Student: The target is a DUF6950 family protein from Hyphomicrobiales.

Target sequence: MSRADRLWTFLEPFQGKPIVYDSADGDDCTALCARWVEHEAGFSVPMEPYHSRMEAEALIERHGLVALWDAALADLPVFEVETPSLGDVGLIERMPGVHFGVIFAHNGYSFWRTGEGIRWFSPRPSMIQRVWSF

Starting minibinder: KLTKEEVKANPKEIYKKMAKEGKGSAFDFFLYLRKETGNREFAEEVTIEMMKDKLENGELPPEEELQ

Folding the sequences together gives this model.
């Protein structure tokens, strides 16, 4: 089974599902990316603990999402790259200082965990701030 | 069940029928095509082609869904 097939299979259960905000077993845009890395690479991604949306937002306000991801991935066998490949994870900058996590797809597209599922969209290249391959 | 030929004949009509039932994202369309044709690569190709038609109208999800 290809990585693409594994990614689509991994994402399918989240379509139509409300987000759960929990660092241990949640599925917000950050947690879903961490779960995908663990699913594919077999190592845990350390996350600052949170158990609600408010706690998650407080972590982002205190540290910044970029800093949180840089720290979480710093000591793992992942590699920052310039050009995304299918299955890479990364950060999209919607506006200065406002980011969200995605899993990249083929052809410059990406998957974003939203409130009721998964969005498949093509970010402008200038919005892609971080890409990690593993 | 749909064949690749049936999908290629009029993919926009297939999308409209699916979207009329209440779910209309590109991801929904991909899942529908994969289920109906049994072919992930084909479903991906068709859905990307549909998104290219709509990229001028493509949208980031609402900011509310980010948080």
């Amino acid at each position: 089974m290809s990585r693409a097939d594994r990614l689509w299979t991994f994402l399918e259960p989240f379509q139509g599902k409300p987000i759960v905000y929990d660092s241990a077993d949640g599925d917000d845009c950050t947690a879903l990316c961490a779960r995908w890395v663990e699913h594919e690479a077999g190592f845990s991604v350390p996350m600052e603990p949170y158990h609600s949306r408010m706690e998650a937002e407080a972590l982002i306000e205190r540290h910044g999402l970029v800093a949180l991801w840089d720290a979480a991935l710093a000591d793992l066998p992942v590699f920052e790259v310039e050009t995304p490949s299918l299955g890479d994870v990364g950060l999209i900058e919607r506006m200065p200082g406002v980011h969200f996590g995605v899993i990249f797809a083929h052809n410059g597209y990406s998957f974003w965990r939203t409130g009721e599922g998964i969005r498949w969209f093509s970010p402008r290249p200038s919005m892609i701030q971080r890409v990690w391959s593993f | 069940k749909l064949t690749k030929e049936e999908v290629k004949a009029n993919p926009k009509e297939i999308y409209k029928k699916m979207a009329k039932e209440g779910k209309g994202s590109a991801f929904d369309f991909f899942l529908y095509l994969r289920k109906e044709t049994g072919n992930r690569e084909f479903a991906e190709e068709v859905t990307i082609e549909m998104m290219k038609d709509k990229l001028e109208n493509g949208e980031l999800p609402p900011e509310e869904e980010l948080q």

Tutor: All the structures and binding outcomes here are computed predictions, and none has been measured.

Student: The first trial puts tryptophan in place of the binder's Phe30, which touches target Trp8 and Trp120 from helix 3, and methionine in place of Glu44, which touches target Trp120 from helix 4. What happens?

Tutor: It scores below the starting design, which is kept. No reliable pose emerges, so it is unclear whether the larger ring or the lost charge matters.

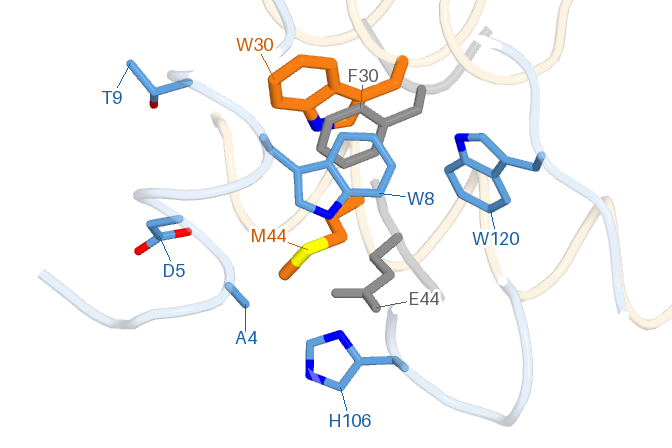
Tryptophan in place of Phe30 and methionine in place of Glu44 near target Trp8 and Trp120, with old side chains gray, new ones orange and target residues blue. Only one of the repeated predictions is pictured each time, with dashes for its possible hydrogen bonds; the text goes by what most predictions agree on, which may be fewer bonds.

Student: What about methionine in place of Phe30, valine in place of Ile48 and alanine in place of Gln67? Ile48, in helix 4, rests on target Tyr109 and Trp120, while the terminal Gln67 grazes target Tyr21 and Arg53.

Tutor: Predicted affinity rises sharply, making this the best design so far. Met30 and Val48 keep their predecessors' partners, and Ala67 brushes target Arg94 and Trp112. Binder Leu31 and Arg34 now reach target Trp8, and Arg34 hydrogen-bonds to the backbone of target Asp5, although binder Pro61 and Leu66 lose contacts. Flexible methionine may let helix 3 settle closer, but no mutation can be credited separately.

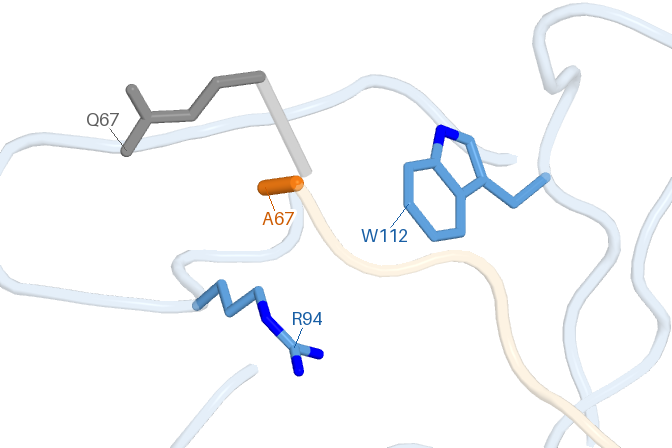
Alanine in place of Gln67 near target Arg94 and Trp112, with the old binder laid onto the new pose.

Student: Building on that, take aspartate in place of Ser25 and leucine in place of Phe27. Ser25, in a loop, skims target Gln15 and Arg119. Phe27, in helix 3, sits among target Trp8, Leu11, Gln15, Phe111, Ile118 and Trp120.

Tutor: That comes out far behind in the prediction, with no dependable placement. Leucine may underfill this largely hydrophobic pocket, though the aspartate could also contribute.

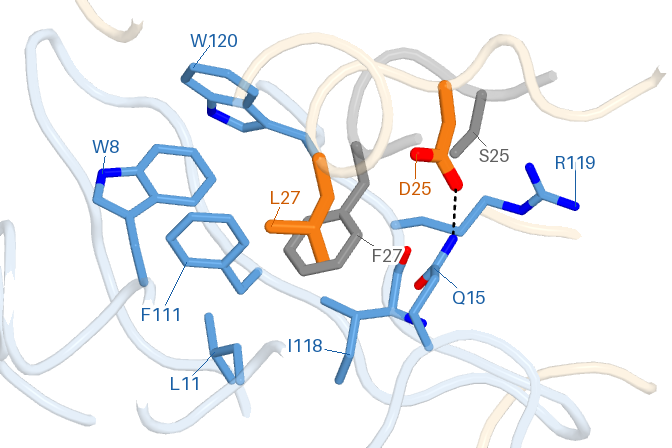
Leucine in place of Phe27 and aspartate in place of Ser25, with target Trp8, Gln15, Phe111 and Arg119.

Student: Suppose we have isoleucine in place of that same Phe27, lysine in place of Arg40 and proline in place of Glu65? Arg40, in helix 4, forms a salt bridge with target Asp5, and Glu65, in helix 5, forms one with target Arg119.

Tutor: Predicted affinity falls steeply, and the pose is uncertain. Losing the aromatic ring, altering the salt bridges and putting proline in a helix are all plausible costs.

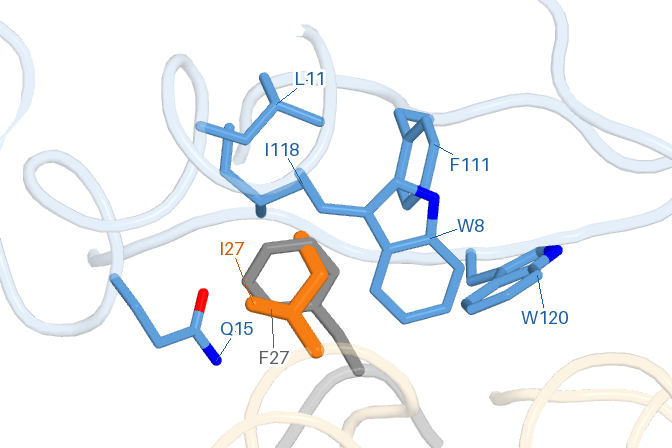
Isoleucine in place of Phe27 among target Trp8, Leu11, Phe111 and Ile118.

Student: How about glutamine in place of Met30, phenylalanine in place of Glu63 and tyrosine in place of Glu65? Met30 lies against target Trp8 and Trp120, Glu63 has no steady partner, and Glu65 touches target Trp112 and Thr114 besides making its salt bridge.

Tutor: It scores far below the best design so far and cannot be placed reliably. Polar glutamine may suit the two target tryptophans poorly, but helix 5 also loses two charges.

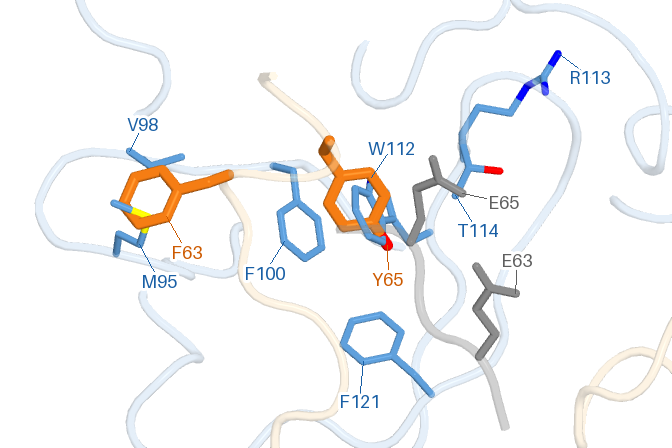
Tyrosine in place of Glu65 and phenylalanine in place of Glu63, laid onto the earlier pose near target Phe100, Trp112 and Thr114.

Student: Consider glutamate in place of Arg40 and glutamine in place of Ala67. Arg40 contacts target Ala4, Asp5 and Trp8, while Ala67 only brushes the target.

Tutor: The pair is expected to reduce affinity greatly. Glu40 still touches target Trp8 and hydrogen-bonds to target Ser2, and Gln67 meets target Ile60. But Glu40 puts a negative charge beside target Asp5. That repulsion is the likely cost, even though binder Arg34 takes over the salt bridge.

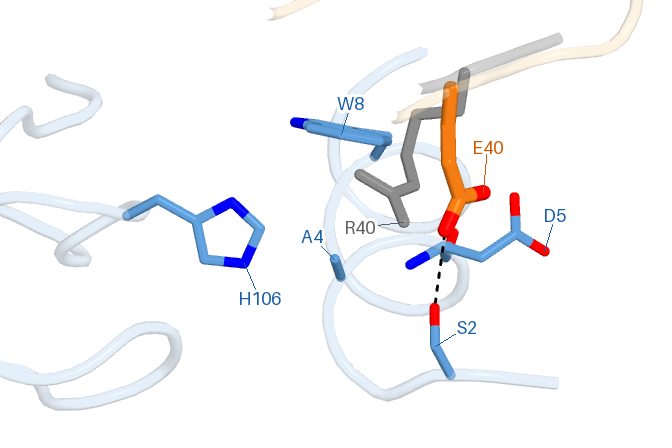
Glutamate in place of Arg40 beside target Ser2, Asp5 and Trp8.

Student: What follows from glutamine in place of Asp28, which hydrogen-bonds to target Gln15 from helix 3, and phenylalanine in place of Met51, which touches target Tyr109 from helix 4?

Tutor: Predicted affinity falls. Gln28 touches target Gln15 without the hydrogen bond, and Phe51 finds no lasting contact. Binder Glu44 gains target Trp8, but binder Phe27, Leu31 and Arg34 each lose an interaction. Both mutations seem to give up something useful.

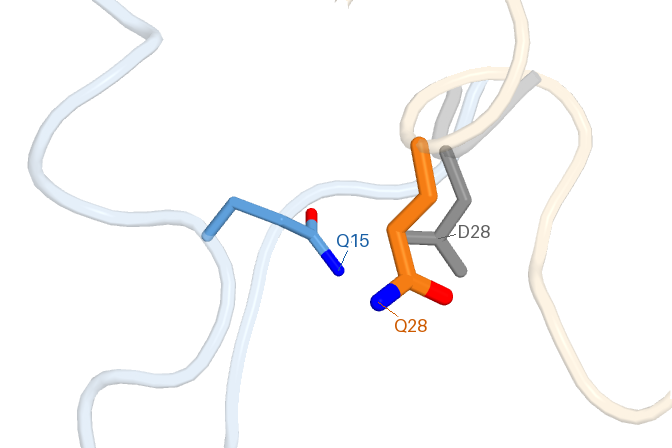
Glutamine in place of Asp28 beside target Gln15.

Student: Another trial has leucine in place of the pocket residue Phe27, leucine in place of Glu44, which rests on target Trp120, and glutamine in place of the lightly engaged Ala67. How does it fare?

Tutor: The prediction puts it far behind, without a clear pose. It shares Leu27 with an earlier losing variant, which suggests the pocket prefers a ring.

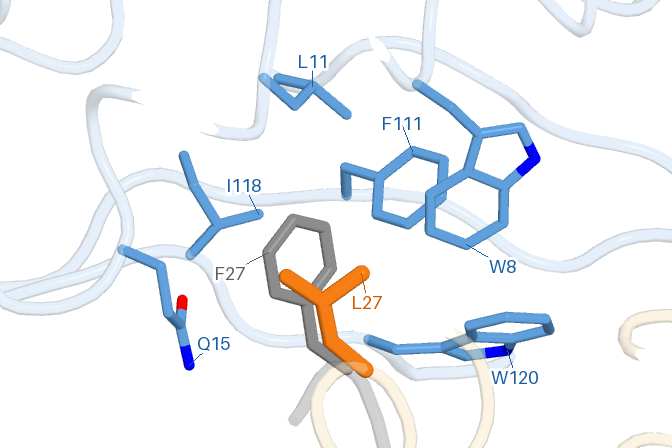
Leucine in place of Phe27 near target Trp8, Phe111 and Trp120.

Student: And valine in place of Phe27, arginine in place of Glu44 and proline in place of Glu63? The first two old residues touch target Trp120, while Glu63 has no regular contact.

Tutor: This scores far below the best design so far, and its position is unresolved. Valine would probably leave much of the pocket empty, though the charge reversal and the proline confound that reading.

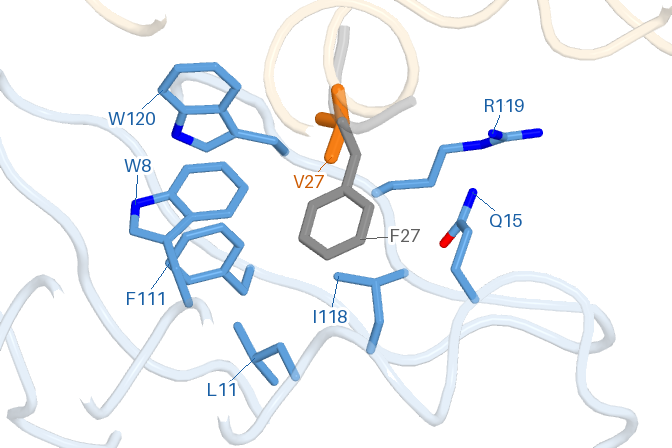
Valine in place of Phe27, laid onto the earlier pose among target Trp8, Leu11 and Phe111.

Student: What if those two neighbors of target Trp120 are the only changes, with leucine in place of Phe27 and aspartate in place of Glu44?

Tutor: Predicted affinity again falls a long way, with no trustworthy pose. Aspartate preserves the charge, so suspicion of Leu27 grows, although shortening residue 44 could matter too.

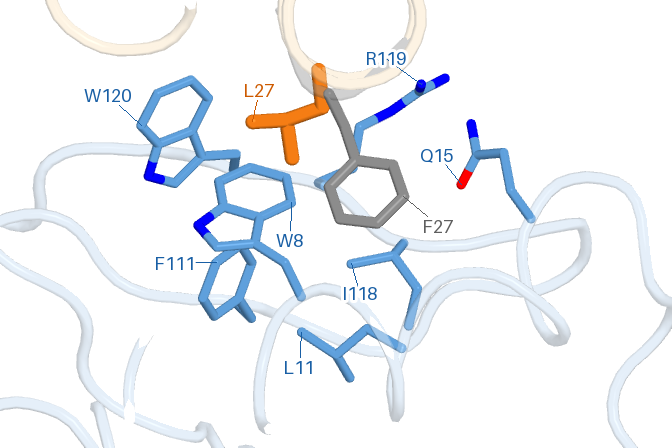
Leucine in place of Phe27, laid onto the earlier pose near target Trp8, Phe111 and Ile118.

Student: Take phenylalanine in place of Ala26, which just reaches target Trp120 from helix 3, and lysine in place of Met51, which lies on target Tyr109.

Tutor: Together they are expected to enhance affinity, and both carry forward. Phe26 rests against target Trp120, and Lys51 spans target Tyr109 and Trp120. Binder Ser25, Met30 and Ala43 gain interactions with target Gln15, Phe111 and Trp8 respectively, while binder Phe27, Leu31 and Arg34 each lose one. Covering target Trp120 with a ring and lysine's long chain may explain the gain.

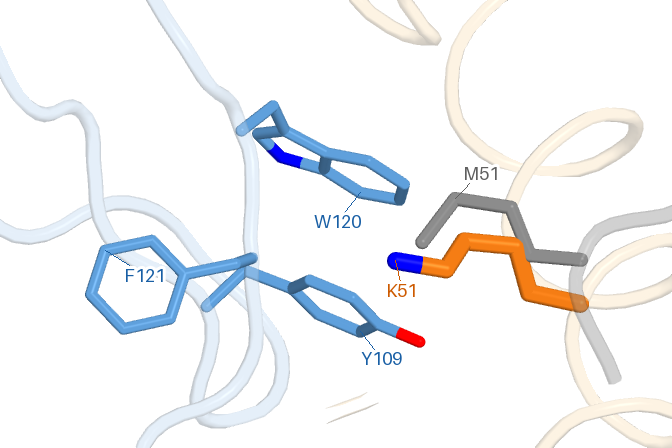
Lysine in place of Met51 near target Tyr109, Trp120 and Phe121.

Student: From there, what about aspartate in place of Ser25, tryptophan in place of Phe27 and lysine in place of Tyr32? Ser25 now hydrogen-bonds to target Gln15, Phe27 occupies its pocket, and Tyr32 has no consistent target contact.

Tutor: It comes out far behind in the prediction. With no settled pose, contacts cannot say why. The serine's hydrogen bond may be lost, or Tyr32 may support the binder's fold, so tryptophan cannot be judged from this trial.

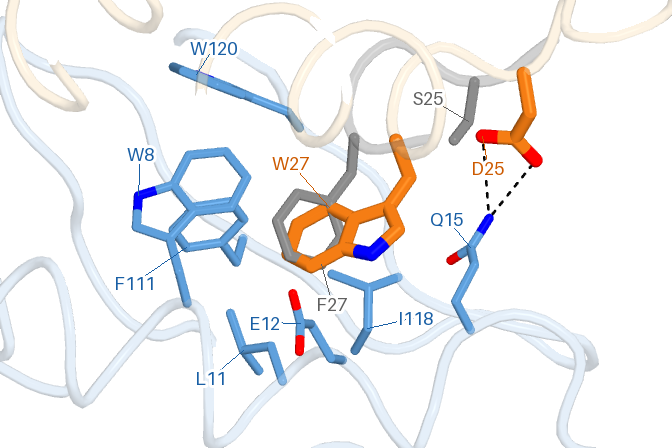
Tryptophan in place of Phe27 and aspartate in place of Ser25 near target Trp8, Glu12 and Gln15.

Student: How does lysine in place of Glu44 do alongside asparagine in place of Glu59? Glu44 now lies against target Trp8, and Glu59, in a loop, grazes target Phe121 and Ser122.

Tutor: Predicted affinity falls sharply, and no convincing complex appears. Every variant altering Glu44 has lost so far, hinting that glutamate is useful there, but each also carries other mutations.

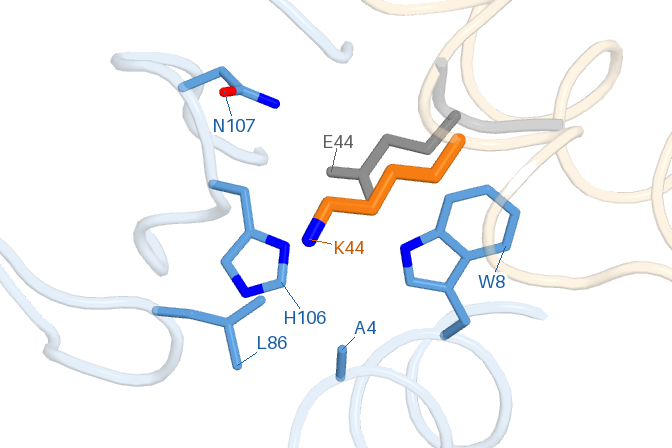
Lysine in place of Glu44, laid onto the earlier pose near target Trp8, His106 and Asn107.

Student: What about tryptophan in place of Phe27 and methionine in place of Lys54? Phe27 touches target Trp8, Leu11, Gln15, Phe111 and Ile118, while Lys54, in helix 4, has no stable partner on the target.

Tutor: This scores above the best design so far and replaces it. The pose shifts, with Trp27 keeping all those partners except Gln15, and Met54 still unengaged. Binder Leu31 gains target Gln15 and binder Leu66 gains target Phe121, while binder Ser25 and Met30 lose their recently gained interactions. The larger ring may fill the pocket better, though Met54 could help indirectly. The earlier loss with Trp27 therefore probably involves the mutations accompanying it.

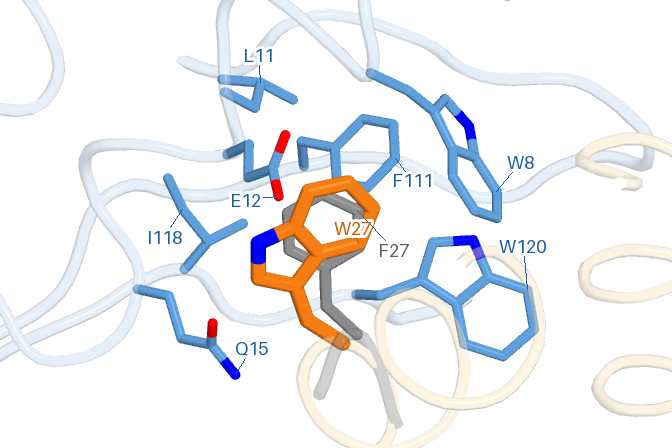
Tryptophan in place of Phe27 among target Trp8, Leu11, Phe111 and Ile118.

Student: Now take leucine in place of that Trp27, phenylalanine in place of Lys51 and tyrosine in place of Leu66. Lys51 touches target Tyr109 and hydrogen-bonds to the backbone of target Trp120. Leu66, in helix 5, meets target Phe121 and Met127.

Tutor: These are expected to reduce affinity greatly, and the pose is doubtful. Leucine probably underfills the pocket again, and phenylalanine's side chain cannot supply lysine's hydrogen bond.

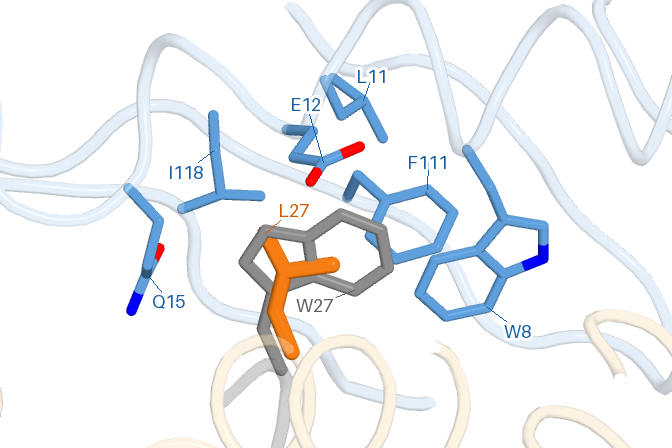
Leucine in place of Trp27 near target Trp8, Leu11 and Phe111.

Student: What comes of asparagine in place of Leu31, leucine in place of Glu44 and aspartate in place of Glu64? Leu31 lies along target Glu12 and Gln15, Glu44 touches target Trp8, and Glu64 forms a salt bridge with target Arg119.

Tutor: The variant scores far below the best design so far, with no reliable arrangement. Weaker packing at position 31 or a shorter reach at 64 could contribute, as could losing Glu44.

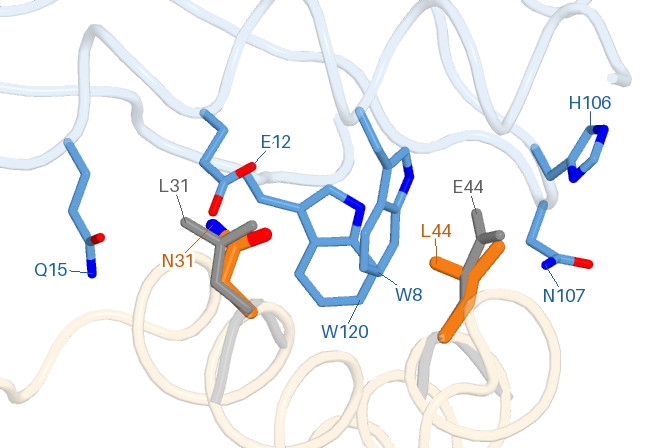
Leucine in place of Glu44 and asparagine in place of Leu31, laid onto the earlier pose near target Trp8, Glu12 and Gln15.

Student: And isoleucine in place of Trp27, with phenylalanine in place of Ala43 in helix 4? Both old residues touch target Trp8.

Tutor: Predicted affinity falls steeply, leaving the pose undetermined. Isoleucine may leave a gap in the pocket, while phenylalanine may crowd a spot where alanine fits.

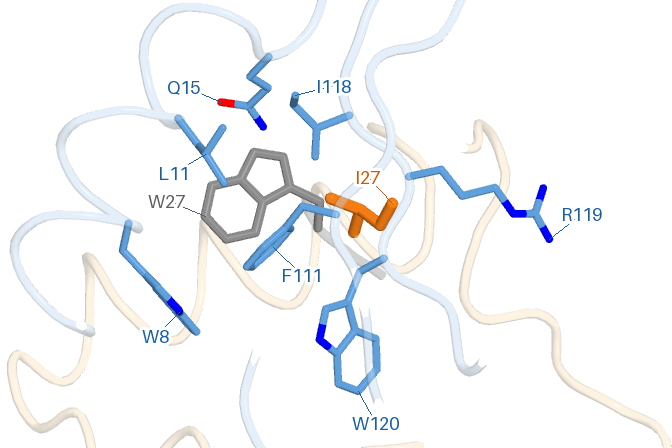
Isoleucine in place of Trp27, laid onto the earlier pose among target Trp8, Phe111 and Ile118.

Student: Which design is best overall?

Tutor: The one that gains Phe26, Trp27, Met30, Val48, Lys51, Met54 and Ala67. It comes out far ahead of the start in the prediction, and its interface is modelled with confidence.

Final sequence: KLTKEEVKANPKEIYKKMAKEGKGSFWDFMLYLRKETGNREFAEEVTVEMKKDMLENGELPPEEELA

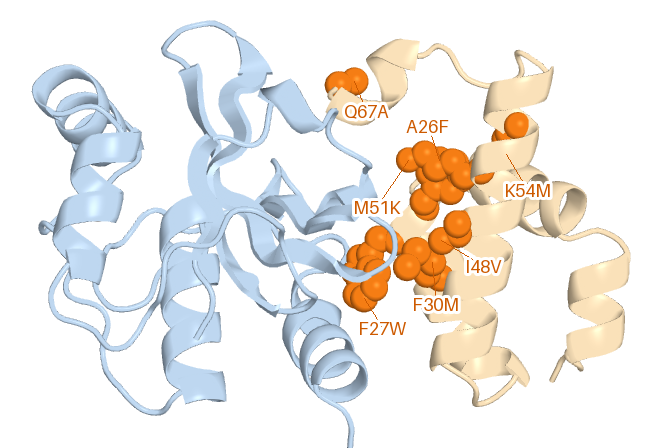
The whole final complex, with the target pale blue, the binder pale orange and side chains that differ from the start as orange spheres.

Student: So what does this target want from a binder?

Tutor: The predictions favor helices 3 and 4 covering target Trp8 and Trp120, with a large aromatic at binder position 27 reaching target Leu11, Phe111 and Ile118. Around target Trp120, they favor a binder with a ring at 26, flexible methionine at 30, compact Thr47 and Val48, and lysine at 51, which both packs and hydrogen-bonds. The best design also keeps Arg34, the small Ala43 and Glu44 against target Trp8, and Leu31 along target Glu12 and Gln15.

Among polar contacts, they favor binder Arg40 opposite target Asp5, binder Asp28 opposite target Gln15, and binder Glu64 opposite target Arg119.

They disfavor leucine, isoleucine or valine at binder position 27 and a negative charge at 40. Less clearly, they disfavor aspartate at 25, glutamine or tryptophan at 30, phenylalanine at 51 and replacing Glu44. Every trial combines mutations, so each preference for a single position remains an inference.